# Side-chain swaps in a nanobody modelled against a HEAT repeat protein

The target is a HEAT repeat domain-containing protein from the TACK group.

Target sequence: MSHVETKIIDEVAKILYENYVKEKSYSIIDRLSRVTNKELAVSALYEALRGIRNEEERAKFKEFIDIITEKLEKNDIYQIKLLALKALSGGG

Starting nanobody, numbered sequentially along the chain: QVKLEESGGGLVQAGGSLRLSCAASGRTSSILATGWFRQTPGKERELVAAISSNGDNIHYADSVKGRFTISRDNAKSTVYLQMNSLKPEDTAVYYCAAAVPGYYTAYWGPGTQVTVSS

Computed backbone of the complex, before any changes:
């Protein structure tokens, strides 16, 4: 996995923290943790995007959705579940 | 590296209680959050409860709210899941998982079986 992909996961986790977890809104975190396939993962990520208002954060989040749409292998669905876990602390 | 080991699983009657432990060793200061997942045959692992490393953020699945409590003992690098009022549908293998910065995949424990009989 590329160095760039590793960094974007942490950035996206921080975006989820700032827009959801910091405000104690956990429904999207729960949805991400339950995904069982790529289609559900992409759908959940687009739903999460709706609650992100900052333009730079939206652009980064959309970049991640594009990566997931093109590159997520069936066996890597755990990455989306772990993103949900990472988001609880803000990625760092 | 981080290594996780679960303990505390077993057989219990409906209405009973169990306390699961997830002991972490290695570079534990890098852990951002710890979660308990559970898995039944033929299904993907589902998040049951999670806690951030500083304890500020705790999340429970709706199916366990009010019955399960996640907590952390920083001195022991251990996360607990207190499971009360257990039901047969709580029967599963329970895994703990630790998220770390820059990590593409998580560290997982080997799992512990919880069986709730009616």
């Amino acid at each position: 996995m590329s160095h760039v992909e590793t960094k974007i996961i942490d950035e996206v986790a921080k975006i989820l923290y700032e827009n959801y977890v910091k405000e104690k809104s956990y429904s999207i975190i729960d949805r991400l943790s339950r995904v069982t396939n790529k289609e559900l993962a992409v759908s959940a990520l687009y739903e999460a995007l709706r609650g992100i208002r900052n333009e730079e954060e939206r652009a980064k989040f959309k970049e991640f959705i594009d990566i997931i749409t093109e590159k997520l292998e069936k066996n890597d669905i755990y990455q989306i579940k772990l993103l949900a876990l990472k988001a609880l602390s803000g990625g760092g | 590296q981080v290594k996780l080991e679960e303990s505390g699983g077993g057989l219990v009657q409906a209405g009973g209680s169990l306390r699961l432990s997830c002991a972490a060793s290695g570079r534990t200061s890098s852990i951002l959050a710890t979660g308990w997942f559970r898995q039944t045959p033929g299904k993907e692992r589902e998040l049951v409860a999670a806690i951030s490393s500083n304890g500020d953020n705790i999340h429970y699945a709706d199916s366990v709210k009010g019955r399960f409590t996640i907590s952390r003992d920083n001195a022991k690098s251990t996360v607990y899941l207190q499971m009360n009022s257990l039901k047969p549908e709580d029967t599963a293998v329970y895994y703990c998982a630790a998220a770390v910065p820059g990590y593409y995949t998580a560290y997982w424990g080997p799992g512990t079986q919880v069986t709730v009989s009616s």

All structures and changes in binding described here are computed predictions, not measurements.

## 1. Thr105→Ser/Ala106→Leu

With these two CDR3 swaps, predicted binding is improved. Ser105 only grazes target Leu82, as threonine did, while Leu106 keeps alanine's contact with Leu82 and also reaches target Leu85. Binder Phe37 and Leu47 join it against Leu85. A fuller hydrophobic cluster is a plausible cause, although neither swap is tested alone. Both are carried forward.

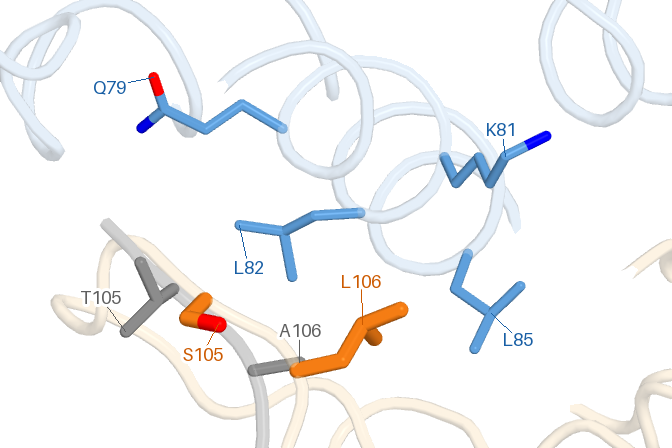
Thr105→Ser/Ala106→Leu beside target Gln79, Lys81, Leu82 and Leu85, with old side chains gray, new ones orange and target residues blue. The close-ups each come from a single predicted structure, whose polar contacts are dashed; some don't hold up in repeat predictions, and the text doesn't count them.

## 2. Ser105→Phe

The modelled interface deteriorates sharply when phenylalanine takes this CDR3 position. Serine lay at the margin of target Leu82, and the mutant cannot be placed reliably on the target. A position that accepts serine or threonine may lack room for a ring.

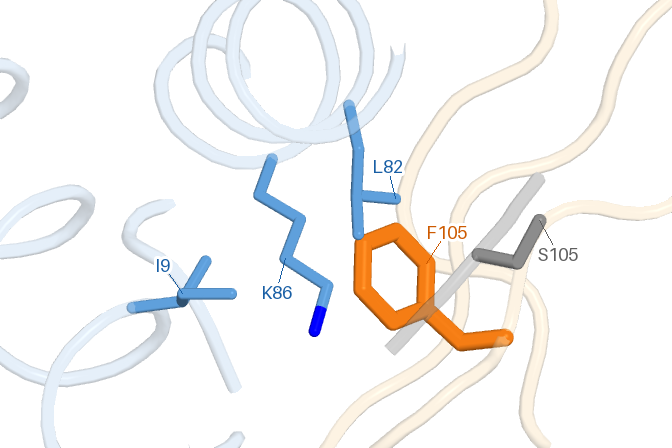
Ser105→Phe laid onto the earlier pose, near target Ile9, Leu82 and Lys86.

## 3. Tyr103→Phe

Removing this CDR3 hydroxyl greatly reduces predicted binding. The backbone of Tyr103 formed a hydrogen bond to target Lys86, whereas Phe103 lies against target Met1, Thr6, Ile9 and Gln79 without that bond. Since the lost bond belongs to the backbone, the swap probably acts indirectly, by repositioning the loop.

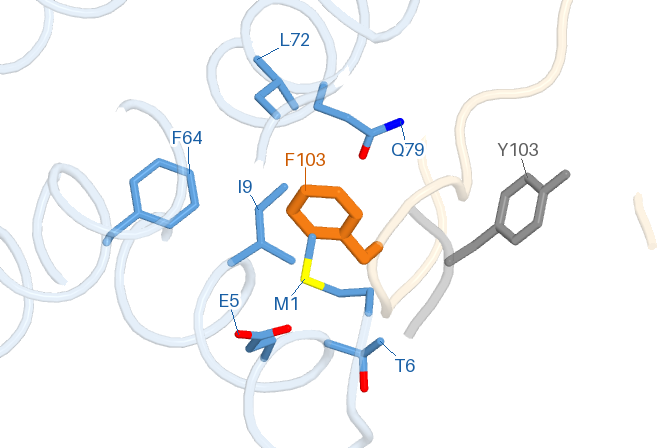
Tyr103→Phe with the old binder laid onto the new pose, near target Met1, Thr6, Ile9 and Gln79.

## 4. Pro101→Ile

Predicted binding is much reduced by this CDR3 swap. Proline brushed target Asp10, Lys86, Gly91 and Gly92, but isoleucine makes no consistent contact, and binder Gly102 loses its backbone hydrogen bond to Asp10. A branched hydrophobic side chain may be poorly suited to these polar surroundings.

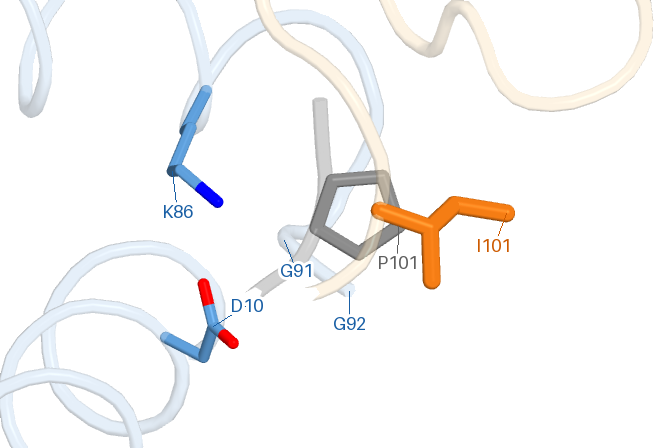
Pro101→Ile near target Asp10, Lys86, Gly91 and Gly92.

## 5. Asn57→Leu

Leucine at this CDR2 position makes the modelled interface deteriorate severely. Asn57 rested against target Val21 and Tyr26 and formed hydrogen bonds to Lys24, Tyr26 and the backbone of Leu88. Leucine is similar in size but has no amide to make these bonds, which probably explains why no dependable binding mode emerges.

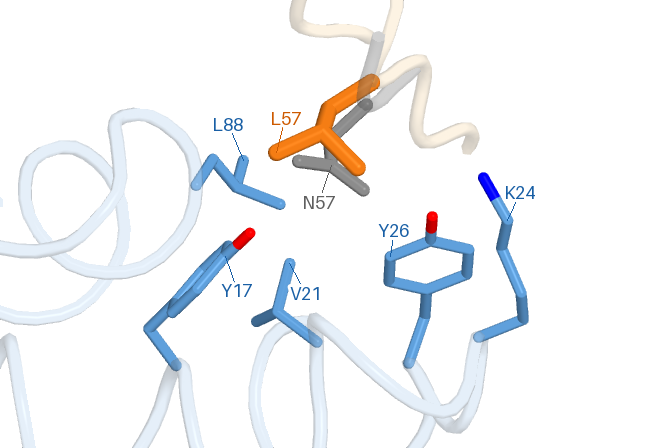
Asn57→Leu among target Tyr17, Val21, Lys24, Tyr26 and Leu88.

## 6. Ala50→Ile

Enlarging this CDR2 residue leaves predicted binding greatly reduced. Alanine made only glancing contact with target Leu88, and the mutant's placement is uncertain. Light contact need not mean spare room, and isoleucine may crowd the target or neighbouring binder residues.

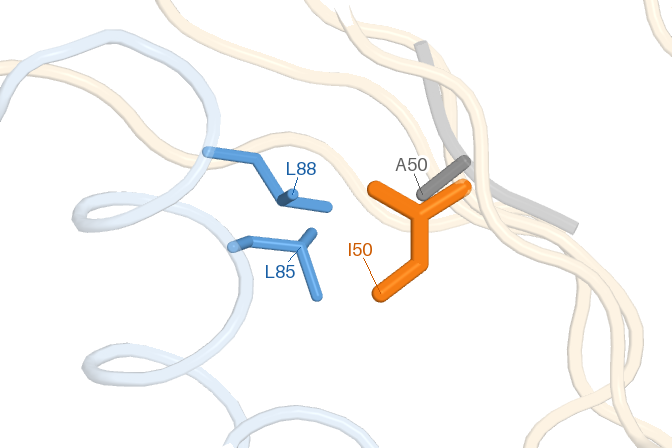
Ala50→Ile beside target Leu85 and Leu88.

## 7. Ile51→Asn

The modelled interface deteriorates markedly with this CDR2 swap. Isoleucine scarcely reached target Leu88, and asparagine has no lasting target contact. Binder Ser52 loses its packing with Leu88, as does Asn57 with target Tyr26. Position 51 usually faces the nanobody core, so a polar residue may unsettle the loop from within.

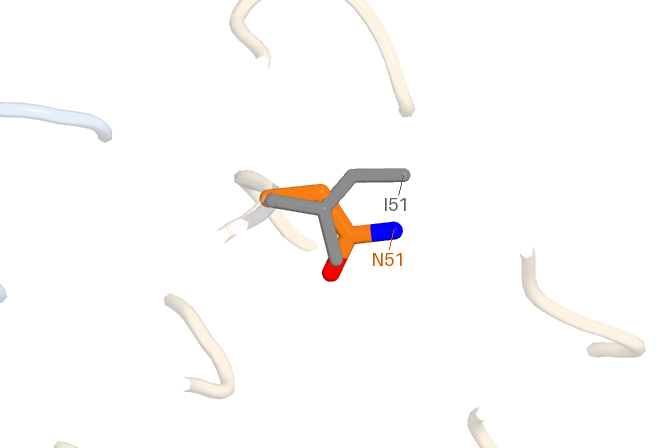
Ile51→Asn, with no target residue close enough to be drawn.

## 8. Leu32→Tyr/Gly35→Glu

Together, these CDR1 swaps greatly reduce predicted binding. Leu32 lay against target Lys86, Gly91 and Gly92, while Gly35 sat at the edge of target Leu85. The mutant yields no trustworthy complex. The ring may be too bulky, or the glutamate may bury a charge beside Leu85, but their effects cannot be separated.

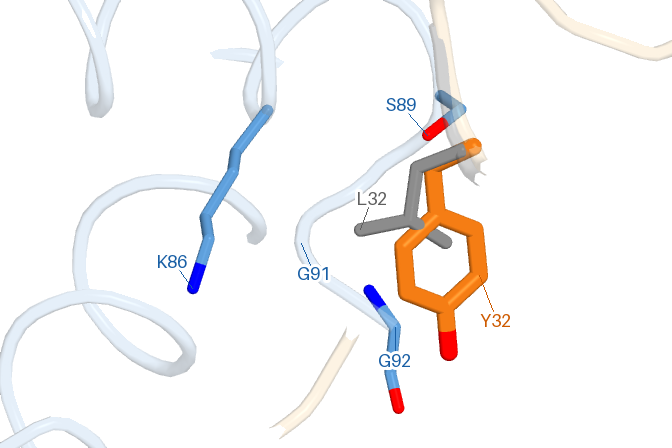
Leu32→Tyr laid onto the earlier pose, near target Lys86, Ser89, Gly91 and Gly92.

## 9. Tyr103→Ser/Leu106→Tyr

Predicted binding is strongly reduced in this CDR3 mutant. Ser103 contacts target Thr6 and Ile9 and lacks the backbone bond to Lys86. Tyr106 retains target Leu82 but loses Leu85, which binder Phe37 and Leu47 also leave. Either the altered loop or the disrupted hydrophobic cluster could be responsible.

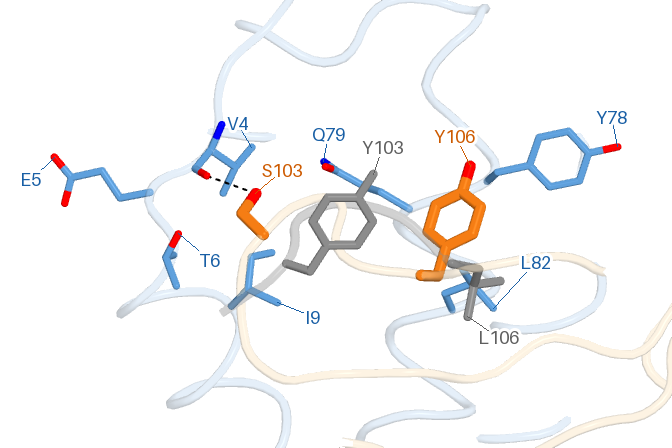
Tyr103→Ser/Leu106→Tyr with the old binder laid onto the new pose, near target Thr6, Ile9, Tyr78 and Leu82.

## 10. Tyr103→Glu/Tyr104→Val

Replacing both CDR3 tyrosines makes the modelled interface deteriorate greatly. Glu103 only skims target Thr6, Leu82 and Lys86, with no salt bridge to replace the backbone bond to Lys86. Val104 meets target Met1 and Thr6, giving up tyrosine's contact with His3 and its backbone bond to Gln79. The tyrosines may hold the loop where such bonds can form.

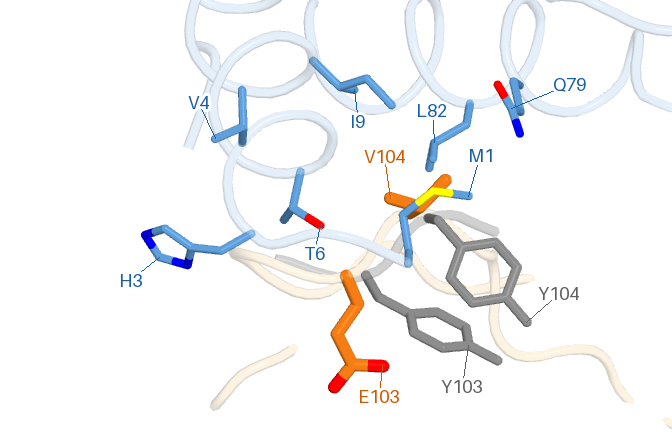
Tyr103→Glu/Tyr104→Val near target Met1, His3, Thr6, Gln79 and Leu82.

## 11. Gly102→His/Tyr103→Asp

This CDR3 pair leaves predicted binding much reduced. His102 keeps glycine's backbone hydrogen bond to target Asp10 and adds a side-chain bond to it. Asp103, however, only brushes target Leu82 and Lys86. Every replacement of Tyr103 so far has lost the backbone bond to Lys86, although histidine may share the blame here.

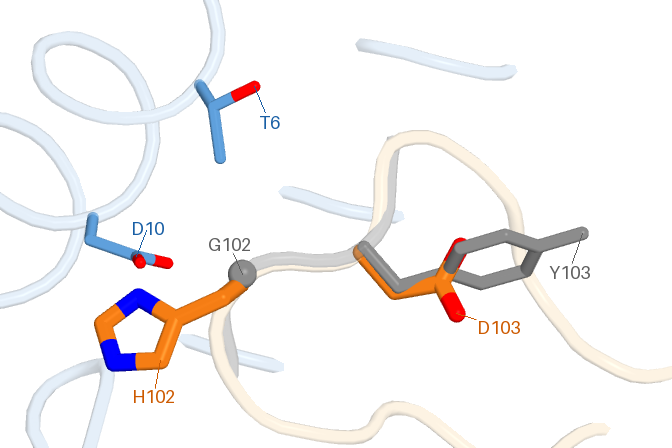
Gly102→His/Tyr103→Asp beside target Thr6 and Asp10.

## 12. Pro101→Arg

With arginine at this CDR3 position, predicted binding is improved. In place of proline's faint contacts, Arg101 settles against Gly92 at the end of the target chain. Binder Tyr104 gains target Thr6, Glu44 reaches Thr36, and the backbone of Arg45 bonds to Lys81. Binder Val100 and Gly102 lose their backbone bonds to Lys86 and Asp10, respectively.

Isoleucine also cost the Asp10 bond, so that loss alone cannot explain its result. A long, flexible, charged side chain may suit this polar edge better, though the contacts do not settle the matter. This mutant becomes the best design so far.

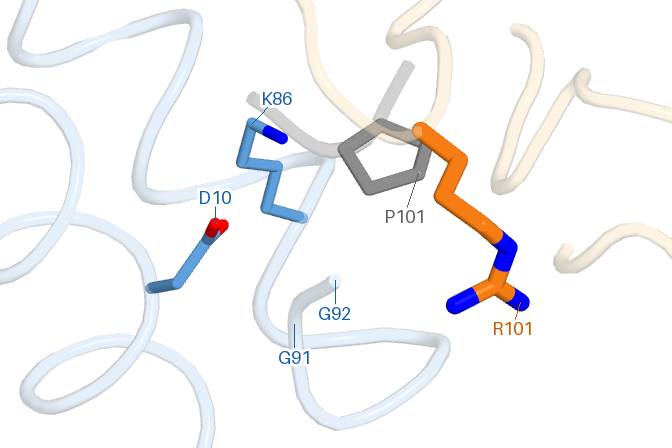
Pro101→Arg near target Asp10, Lys86, Gly91 and Gly92.

## 13. Asn57→Leu/Tyr104→Val

The modelled interface deteriorates severely with these swaps in CDR2 and CDR3. In the best design so far, Tyr104 lies against target Thr6, Ile9, Asp10 and Lys86, with a hydrogen bond to Asp10 and a backbone bond to Gln79. The mutant removes both this ring and the Asn57 amide, and finds no reliable orientation. Asn57→Leu was damaging alone, so valine's share is unknown.

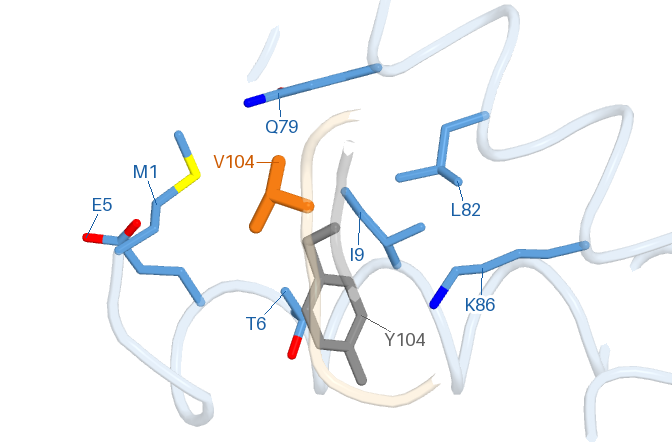
Tyr104→Val near target Thr6, Ile9, Gln79, Leu82 and Lys86.

## 14. Gly102→Ser/Leu106→Lys

Predicted binding is greatly reduced by this CDR3 pair. Ser102, like glycine, makes only slight contact near target Lys86. Lys106 loses leucine's packing with target Lys81 and Leu82, and binder Arg101 leaves Gly92. A positive charge probably fits poorly between a leucine and another lysine, although serine may also constrain the loop.

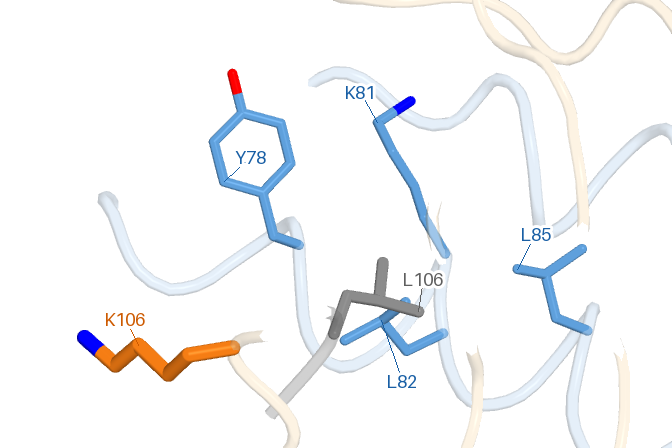
Leu106→Lys beside target Tyr78, Lys81, Leu82 and Leu85.

## 15. Leu32→Phe/Tyr104→Leu

These swaps in CDR1 and CDR3 make the modelled interface deteriorate sharply. Leu32 rested against target Ser89 and Gly92, with a backbone bond to Ser89, and Tyr104 bonded to target Asp10. The mutant cannot be positioned with confidence. Leucine lacks tyrosine's hydroxyl and phenylalanine may be too bulky, so either swap could contribute.

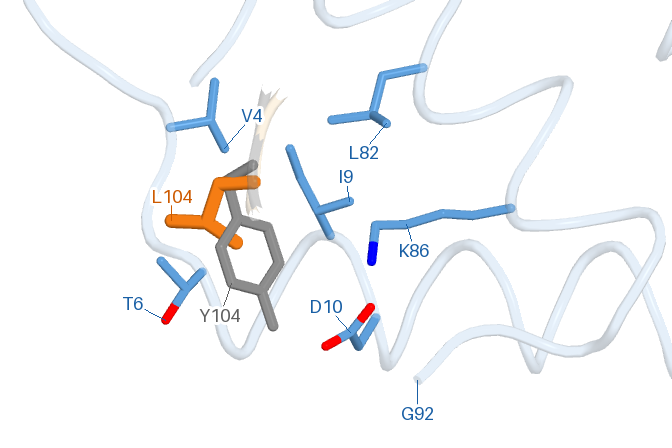
Tyr104→Leu laid onto the earlier pose, near target Thr6, Ile9, Asp10 and Lys86.

## 16. Ser105→Gly/Leu106→Ala

Trimming both CDR3 side chains greatly reduces predicted binding. Gly105 grazes target Gln79 and Leu82 as serine did, while Ala106 keeps Leu82 but loses Lys81. Binder Arg101 and Tyr104 lose target Gly92 and Thr6, respectively. Thinner packing and a more flexible backbone are both plausible causes.

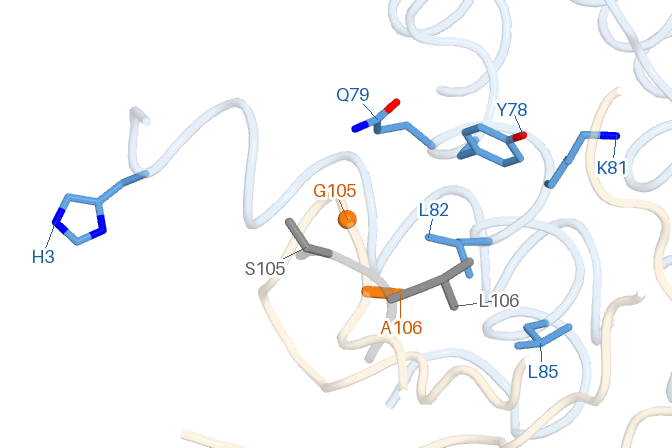
Ser105→Gly/Leu106→Ala near target Gln79, Lys81, Leu82 and Leu85.

## 17. Leu32→Gln

Predicted binding is essentially unchanged by this CDR1 swap. Glutamine trades leucine's contacts with target Ser89 and Gly92 for hydrogen bonds to Lys86 and the backbone of Gly91. Binder Val100 regains its backbone bond to Lys86, while Arg101 loses Gly92. Gains and losses appear to balance, and Leu32 is retained.

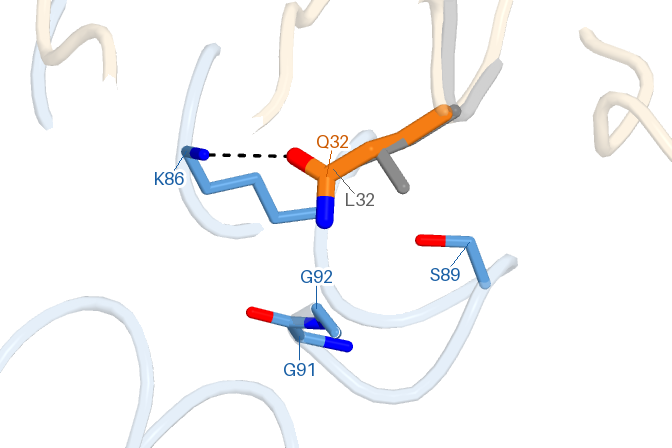
Leu32→Gln beside target Lys86, Ser89, Gly91 and Gly92.

## 18. Asn57→Leu

Repeated alone in the design carrying Arg101, this CDR2 swap again greatly reduces predicted binding. Leucine cannot supply asparagine's hydrogen bonds to target Lys24, Tyr26 and the Leu88 backbone, and no credible complex results. The altered CDR3 does not appear to compensate.

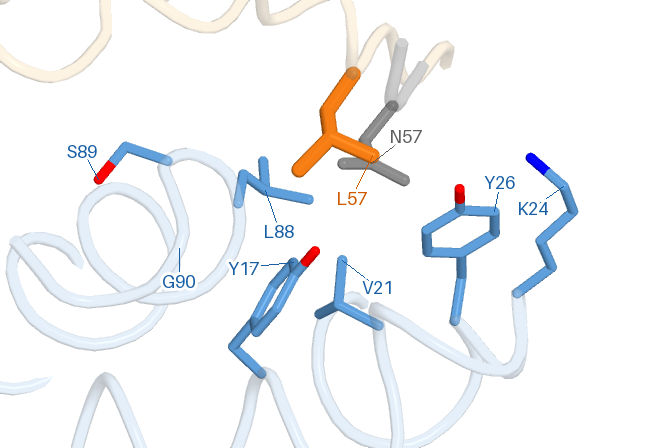
Asn57→Leu among target Val21, Lys24, Tyr26, Leu88 and Ser89.

## The best design and the target's preferences

The best design carries Pro101→Arg/Thr105→Ser/Ala106→Leu. Its predicted binding is greatly improved over the starting nanobody, and its interface is modelled with confidence.

Final sequence: QVKLEESGGGLVQAGGSLRLSCAASGRTSSILATGWFRQTPGKERELVAAISSNGDNIHYADSVKGRFTISRDNAKSTVYLQMNSLKPEDTAVYYCAAAVRGYYSLYWGPGTQVTVSS

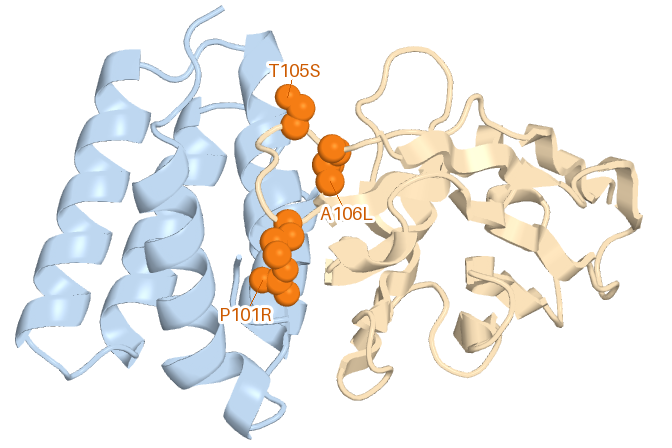
The final complex, with the target pale blue, the binder pale orange and side chains that differ from the start as orange spheres.

The predictions favor hydrophobic cover for the target helix bearing Lys81, Leu82 and Leu85, supplied by binder Ala33, Phe37, Ala99 and Leu106. Leucine is the preferred residue tried at 106, although that evidence comes from paired swaps.

Polar contacts flank this cover. The models favor Asn57 for its bonds to target Lys24, Tyr26 and the Leu88 backbone, with binder Asp56 and His59 bonding nearby to Lys24 and Asp30. In CDR3 they favor Tyr103, whose backbone bonds to target Lys86, and, less certainly, Tyr104, which reaches Asp10 and Gln79. Near the end of the target chain, arginine is preferred at binder position 101, while position 32 accepts leucine or glutamine.

The predictions argue against bulk at binder positions 50 and 105, asparagine at 51, leucine at 57, isoleucine at 101, and even the conservative swap of Tyr103 to phenylalanine. Rings at 32, glutamate at 35 and replacements of Gly102 are also suspect, but were tested only alongside other swaps.